Fitting a nanobody to a DUF6514 family protein

A helical surface that mixes charged and greasy side chains poses a chemical problem: a binder must cover the greasy parts without stripping water from charges it cannot pair. The target here, a DUF6514 family protein from Fournierella sp., offered such a surface. All structures and effects on binding below came from a prediction model, not from laboratory tests.

Target sequence: MKQGKIALPGQMWQYEAVEERVTRPDLGEYATWGLRVRTAEGNVILHDVSVERHFVEQLAGLLNDQQLEPVHLEEMVNEFMSYPEELEKALAKAQAEKI

Starting nanobody: QVQLQESGGGLVQPGGSLRLSCAASGDISRLFDMGWYRQSPGKQRELVATIFSGGSTKHVYSVKGRFTISRENAKNAWYLQMNSLKPEDTGVYYCHALDRSLRRSWGQGTQVTVSS

The predicted pose of the binder on its target:
């Protein structure tokens, strides 16, 4: 473990909530919020995560704090959308253990 | 806190197989993601495969079709079946767990060496 460790700029994933405009035939145009992650290979966007800006901003904050790899992103988002109370628990734990 | 312990590494010839095991203990009730990373000399640690609490899996492209991650809920264990091993699979393999607060736990690592 110790011998192969080097500085890892690519492990500094940067997540942010991004506003998106969507148009639905039955609902017209409205704002929604996606997640963008900046990686060494470019930006990846998970679109239309929630219409609730605060939820997506809290999620982005948690992902930044924990440096979650983008490969986990879709499954993790699905989990928190299905169990929103888990996001609140995760945020509380992250605040209590700020490093 | 979650404690992880790997087993099953070793030396194997190209084309051979190994099965890695990871046993989890401690505060394991909230694990979300269980998986394997590897680190080759001079390279960064990279994801190999992961299995989520809902049962879906992901494998990196270089091992897809050759490695299979699986999970045994009754034993709080997960496994990496590695078939058709190549010299480039050589490295230290780490068991990894992510809980629902996105906190990580790592095993100590087990050496896998693929050489004639």
């Amino acid at each position: 473990m110790k011998q192969g460790k080097i500085a890892l700029p690519g492990q500094m994933w940067q997540y942010e909530a991004v506003e998106e405009r969507v148009t639905r035939p039955d609902l017209g145009e409205y704002a929604t919020w996606g997640l963008r992650v900046r990686t060494a290979e470019g930006n990846v966007i998970l679109h239309d995560v929630s219409v609730e800006r605060h939820f997506v901003e809290q999620l982005a904050g948690l992902l930044n704090d924990q440096q979650l790899e983008p490969v986990h992103l879709e499954e993790m988002v699905n989990e928190f959308m299905s169990y929103p109370e888990e996001l609140e628990k995760a945020l509380a734990k992250a605040q209590a253990e700020k490093i | 806190q979650v404690q992880l312990q790997e087993s099953g590494g070793g030396l194997v010839q190209p084309g051979g197989s190994l099965r890695l095991s990871c046993a989890a203990s401690g505060d394991i009730s909230r694990l979300f993601d269980m998986g394997w990373y590897r680190q080759s000399p001079g390279k960064q640690r990279e994801l190999v495969a992961t299995i989520f609490s809902g049962g879906s899996t992901k494998h990196v492209y270089s091992v897809k079709g050759r490695f299979t991650i699986s999970r045994e809920n009754a034993k709080n264990a997960w496994y990496l079946q590695m078939n058709s091993l190549k010299p480039e699979d050589t490295g230290v393999y780490y068991c990894h767990a992510l809980d629902r607060s996105l906190r990580r736990s790592w095993g100590q690592g087990t050496q896998v060496t693929v050489s004639s």

Residues are numbered sequentially along each chain, not by an antibody scheme. Each mutant was made from the best design so far, called the parent, and compared with it. Replacements are always in the nanobody, mostly in its binding loops, CDR1 to CDR3.

Following R100->N in CDR3, the nanobody was predicted to bind less tightly. A long cation became a short, neutral amide, but neither the starting design nor the mutant had a reliable placement on the target, so contacts could not explain the decline.

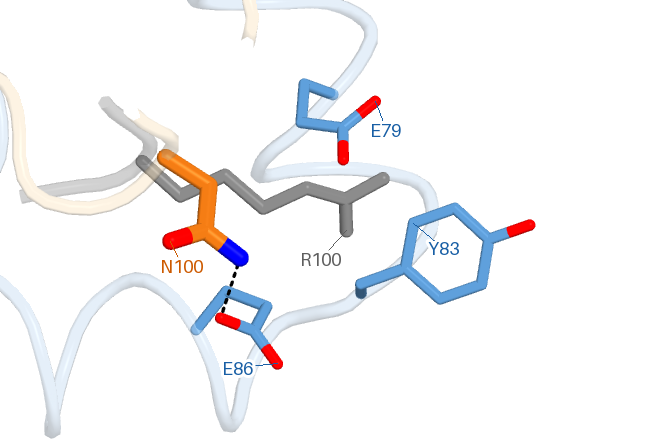
R100->N near target E79, Y83 and E86, with the old side chain gray, the new one orange and target residues blue, as in all close-ups. Only one of the repeated predictions is pictured each time, with dashes for its possible hydrogen bonds; the text counts only contacts that most of the models share.

For F32->Y, S56->D, R100->N and L102->P together, predicted affinity was compromised. These replacements touched all three loops, adding an acid and a backbone-restricting proline. The binding position remained uncertain, and their effects could not be separated.

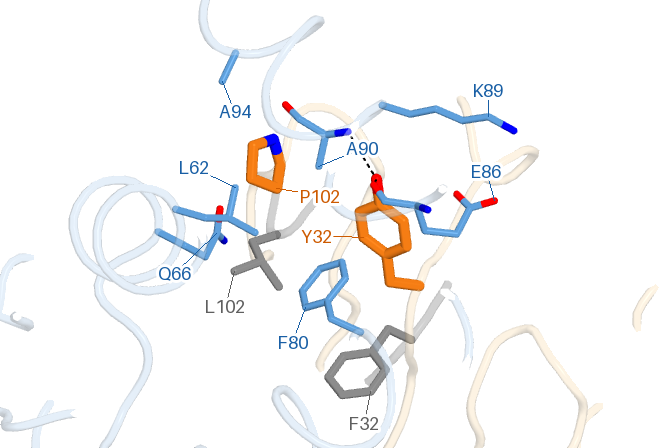
L102->P and F32->Y, with target residues including L62, Q66 and F80.

The mutant with F32->M, D33->G, L102->G and R103->Y seemed, in the model, to bind about as strongly as the parent. It removed an acid from CDR1 and a base from CDR3 but still found no clear position, so the starting design stayed.

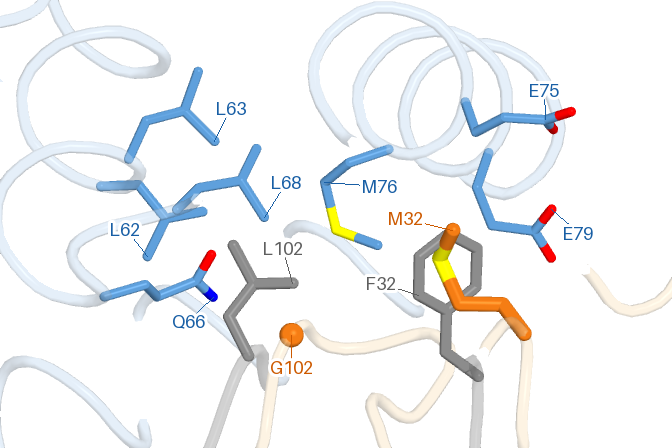
F32->M and L102->G, with target residues including L62, Q66, M76 and E79.

After F32->Y alone, binding was expected to be weaker. This added only a hydroxyl to a CDR1 ring, and with neither design convincingly docked, the cause was unclear.

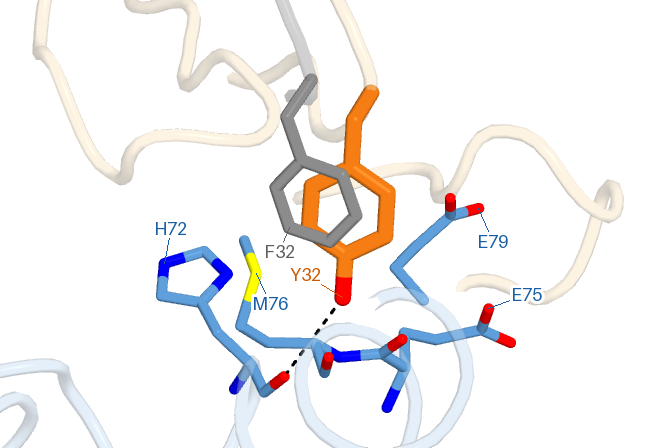
F32->Y beside target H72, E75, M76 and E79.

With R30->P, T50->Y, S56->I and L98->M, computed affinity fell. Making the loops more hydrophobic in this way produced no dependable complex, leaving no contacts to interpret.

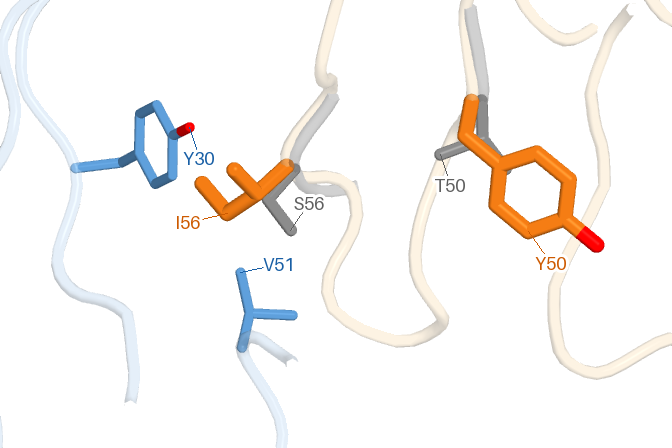
S56->I and T50->Y near target Y30 and V51, with the old binder laid onto the new pose.

The D33->L mutant appeared in the prediction to bind far more strongly, and it became the parent. The nanobody now had a well-defined position, with L33 of CDR1 against target H72. Leucine can cover a histidine ring without the cost of burying a charge, and losing aspartate may also have eased repulsion from this glutamate-rich face. The earlier mutant containing G33 had not gained, which hinted that the leucine itself mattered, though other replacements clouded that comparison.

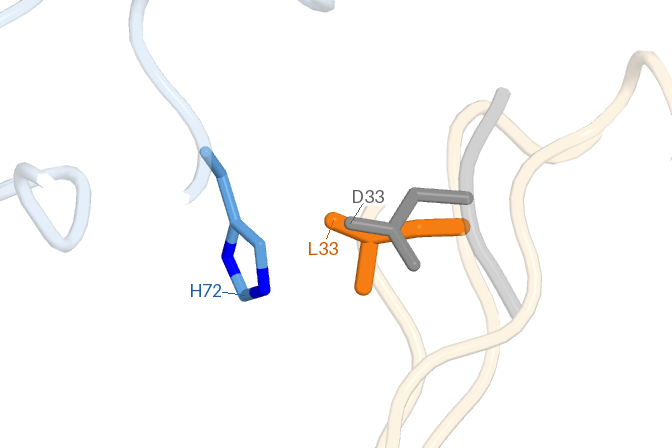
D33->L beside target H72.

Following F32->Y, S53->T, S101->G and L102->I, the nanobody was predicted to bind far less tightly. In the parent, F32 lay against target E75, M76 and E79, S53 grazed E79, S101 met A90, and L102 nestled among L62, Q66 and M76. The mutant had no reliable placement. Even these conservative replacements, taken together, apparently spoiled a close fit.

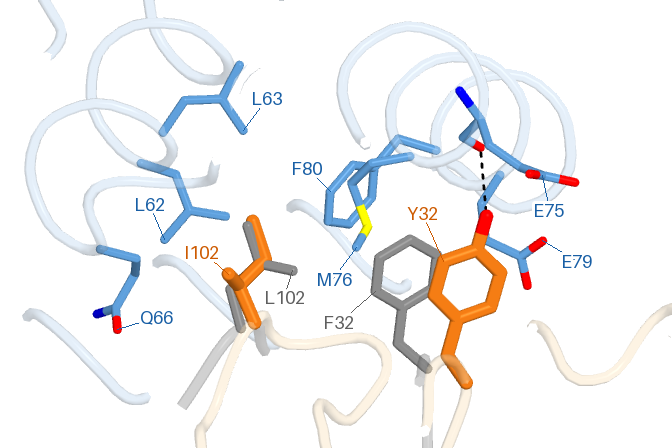
L102->I and F32->Y, with target residues including L62, Q66, M76 and F80.

Predicted affinity for S101->Q was improved, and the replacement was carried forward. Like serine, the CDR3 glutamine touched target A90. Elsewhere, nanobody R100 gained contact with target Y83, while R103 lost its salt bridge to target E97. The longer side chain may have seated the loop more favorably.

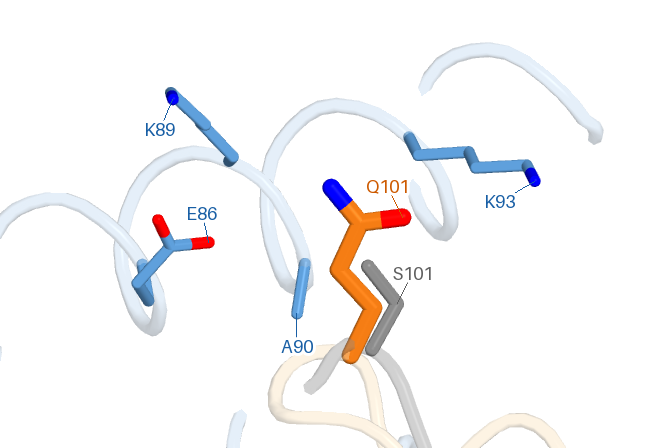
S101->Q among target E86, K89, A90 and K93.

The mutant carrying F52->T, S56->N, R100->L and L102->Y was modelled as binding far less strongly, and its position became uncertain. The parent's F52 had covered target H72 and E75, with S56 just reaching E75. R100 had formed a salt bridge to E79 and a hydrogen bond to Y83, and L102 had rested on L62, Q66, M76 and F80. Removing a ring, dropping a charge or crowding that hydrophobic patch could each have contributed.

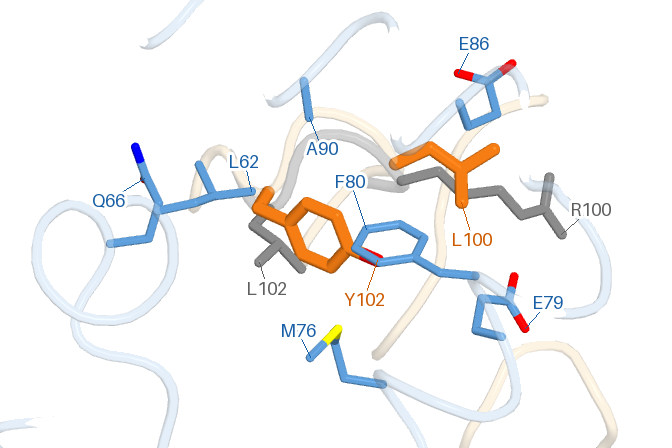
L102->Y and R100->L laid onto the earlier design's pose, with target residues including M76, E79 and F80.

After G54->N, S56->V, K58->I and Q101->S, binding was expected to be much weaker. The defined complex disappeared. In the parent, G54 had made no lasting contact, S56 had brushed target E75, K58 had leaned on V71 and Q101 on A90. An earlier parent had docked with S101, so the CDR2 replacements probably shared responsibility.

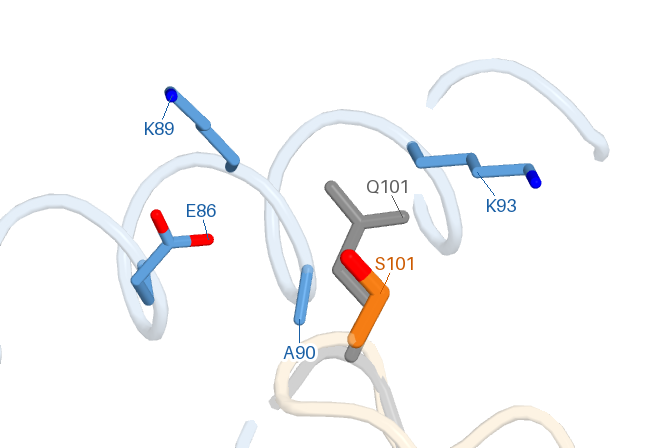
Q101->S laid onto the earlier design's pose, near target E86, K89, A90 and K93.

For F52->I alone, computed affinity was severely compromised. Isoleucine in CDR2 kept the contact with target E75 but lost H72. The framework also loosened, as nanobody Y37 left target E69 and L47 left H72. Being hydrophobic was apparently not enough here, since a branched side chain lacks the reach and flat face of a ring.

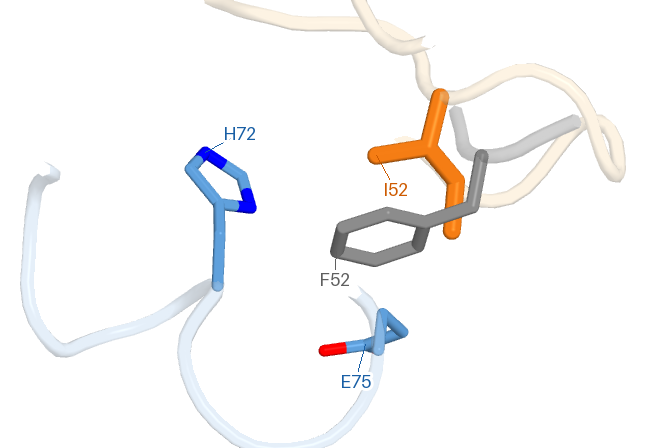
F52->I beside target H72 and E75.

The R100->I mutant seemed, by prediction, to bind far less strongly than the parent. Isoleucine still touched target E79, Y83 and E86, but could form neither the salt bridge to E79 nor the hydrogen bond to Y83. Nanobody Y37 also lost target L8, and L102 lost M76. Covering acids without offering a countercharge was probably costly.

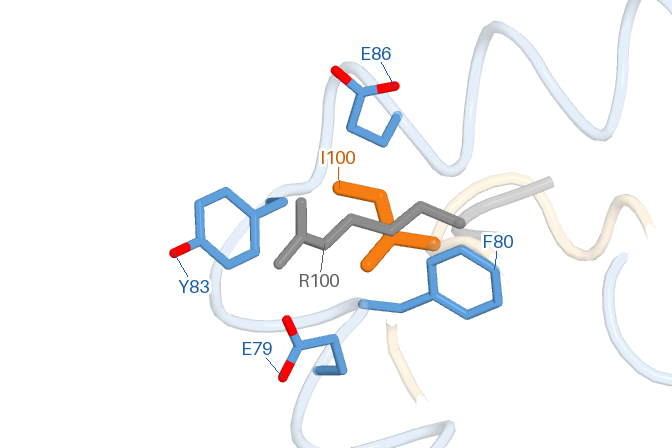
R100->I among target E79, F80, Y83 and E86.

Following F32->Y, now tried alone on a docked parent, the nanobody was predicted to bind far less tightly. The ring stayed against target M76 and E79 but lost E75. The added hydroxyl may have lacked room or a hydrogen-bonding partner, shifting the ring.

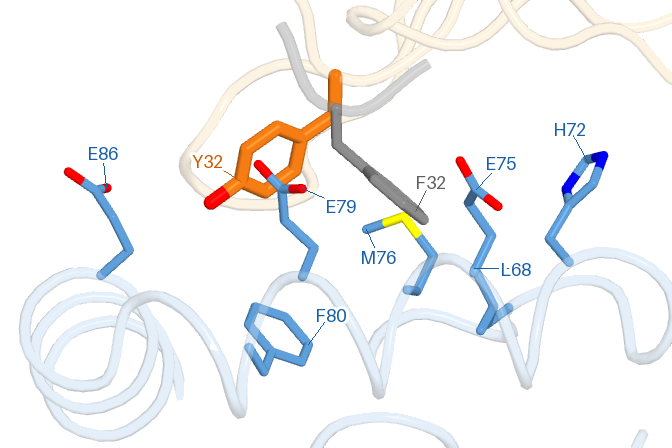
F32->Y, with target residues including E75, M76 and E79.

Predicted affinity for R100->K was reduced. Lysine preserved the salt bridge to target E79 and the contact with E86, but lost Y83 entirely. The decline was smaller than with isoleucine, suggesting that positive charge supplied part of arginine's value and its broad, hydrogen-bonding guanidinium group supplied more.

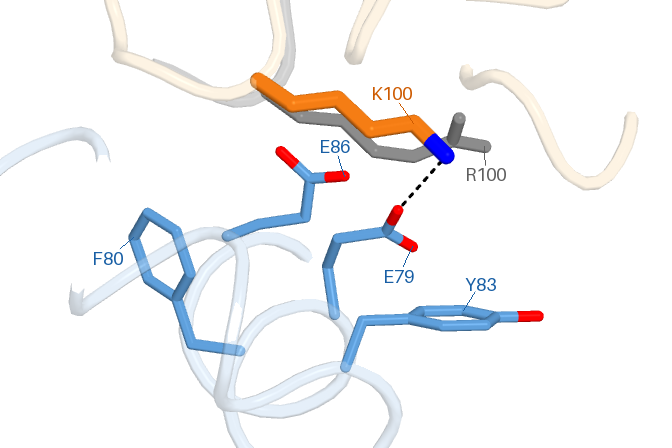
R100->K among target E79, F80, Y83 and E86.

The mutant combining T50->Y, H96->K, R100->W and L102->K appeared in the model to bind far more weakly, with no trustworthy placement. The parent's T50 had hydrogen-bonded to target H72, and H96 had skimmed E69. Tryptophan removed the charge facing E79, while lysine put one where L102 had met L62, M76 and F80. Both looked like poor matches, though this mutant isolated neither.

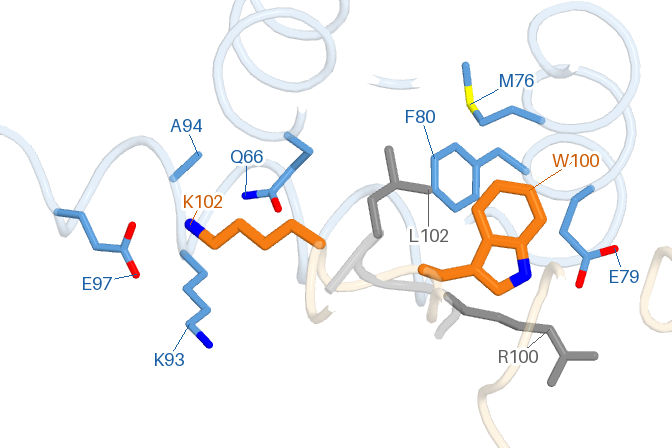
R100->W and L102->K laid onto the earlier design's pose, with target residues including M76, E79 and F80.

Following F52->Y, K58->Y, R103->E and R104->S, the nanobody was predicted to bind more tightly, and all four were kept. Y52 retained the ring contacts with target H72 and E75 and added a hydrogen bond to H72. Y58 rested on V71, as lysine had. R103 had sat near the like charge of target K93, whereas E103 formed a salt bridge with it, although close to the acidic E97.

There were losses too. S104 gave up arginine's salt bridge to target E69 and hydrogen bond to the Q67 backbone. Nanobody Y37 no longer pressed against target L8 and E69, nor L47 against H72. The new polar pairings may have outweighed these costs, but no single replacement could be credited.

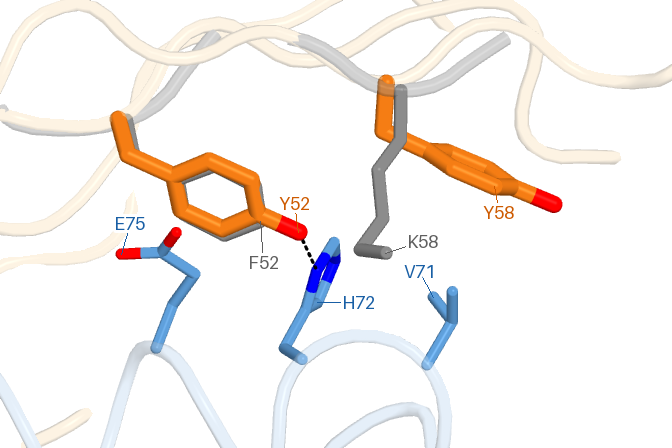
F52->Y and K58->Y beside target V71, H72 and E75.

With F32->E, L33->P, S53->K and Y58->L, computed affinity dropped sharply and the docking became unreliable. An acid replaced the ring lying against target E75, M76 and E79, inviting repulsion. The set also altered the side chains meeting H72 and V71 and removed the serine that hydrogen-bonded to E79, so several causes were plausible.

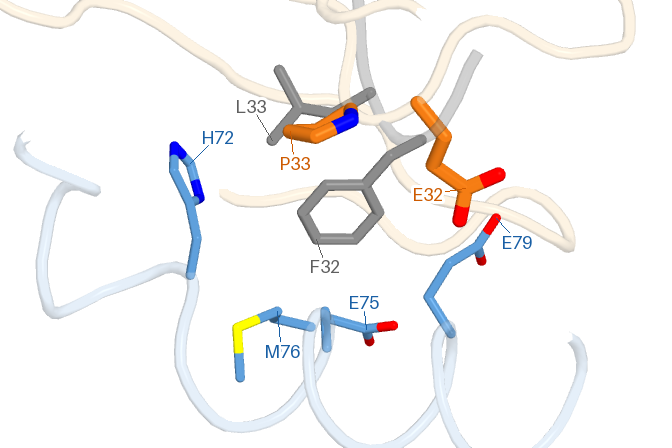
F32->E and L33->P laid onto the earlier design's pose, near target H72, E75, M76 and E79.

The best design overall carried D33->L, F52->Y, K58->Y, S101->Q, R103->E and R104->S. Its modelled interface was well defined, and it was predicted to bind far better than the start.

Final nanobody: QVQLQESGGGLVQPGGSLRLSCAASGDISRLFLMGWYRQSPGKQRELVATIYSGGSTYHVYSVKGRFTISRENAKNAWYLQMNSLKPEDTGVYYCHALDRQLESSWGQGTQVTVSS

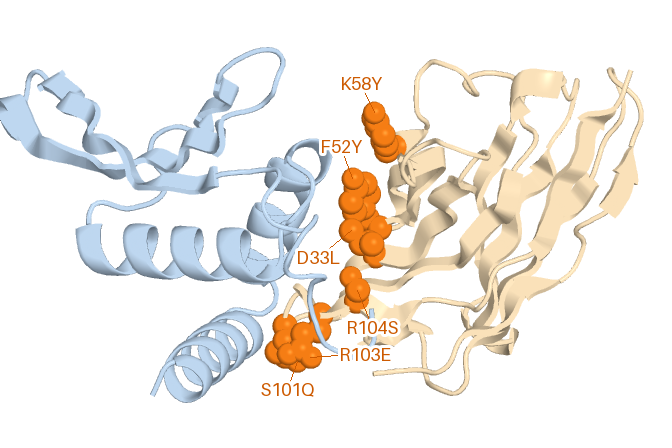
The final complex, with the target pale blue, the nanobody pale orange and side chains differing from the start as orange spheres.

For this target, the predictions favored hydrophobic and aromatic cover along the stretch from V71 to F80, with polar partners around it. Single replacements gave the firmest guidance: leucine at nanobody position 33 and an aromatic ring at 52 against target H72, phenylalanine at 32 against M76 and its neighboring glutamates, arginine at 100 to pair with E79 and reach Y83, and glutamine at 101, which in the final model hydrogen-bonded to E86.

Less directly supported were leucine at 102 on the target's L62, M76 and F80 patch, tyrosine at 58 on V71, and an acid at 103 facing K93. Small hydroxyl side chains suited positions 50, 53 and 56, beside target H72, E79 and E75, and framework Y37 hydrogen-bonded to E69. The predictions argued against aspartate at 33, tyrosine at 32, isoleucine in place of the ring at 52, and giving up arginine at 100, even for lysine.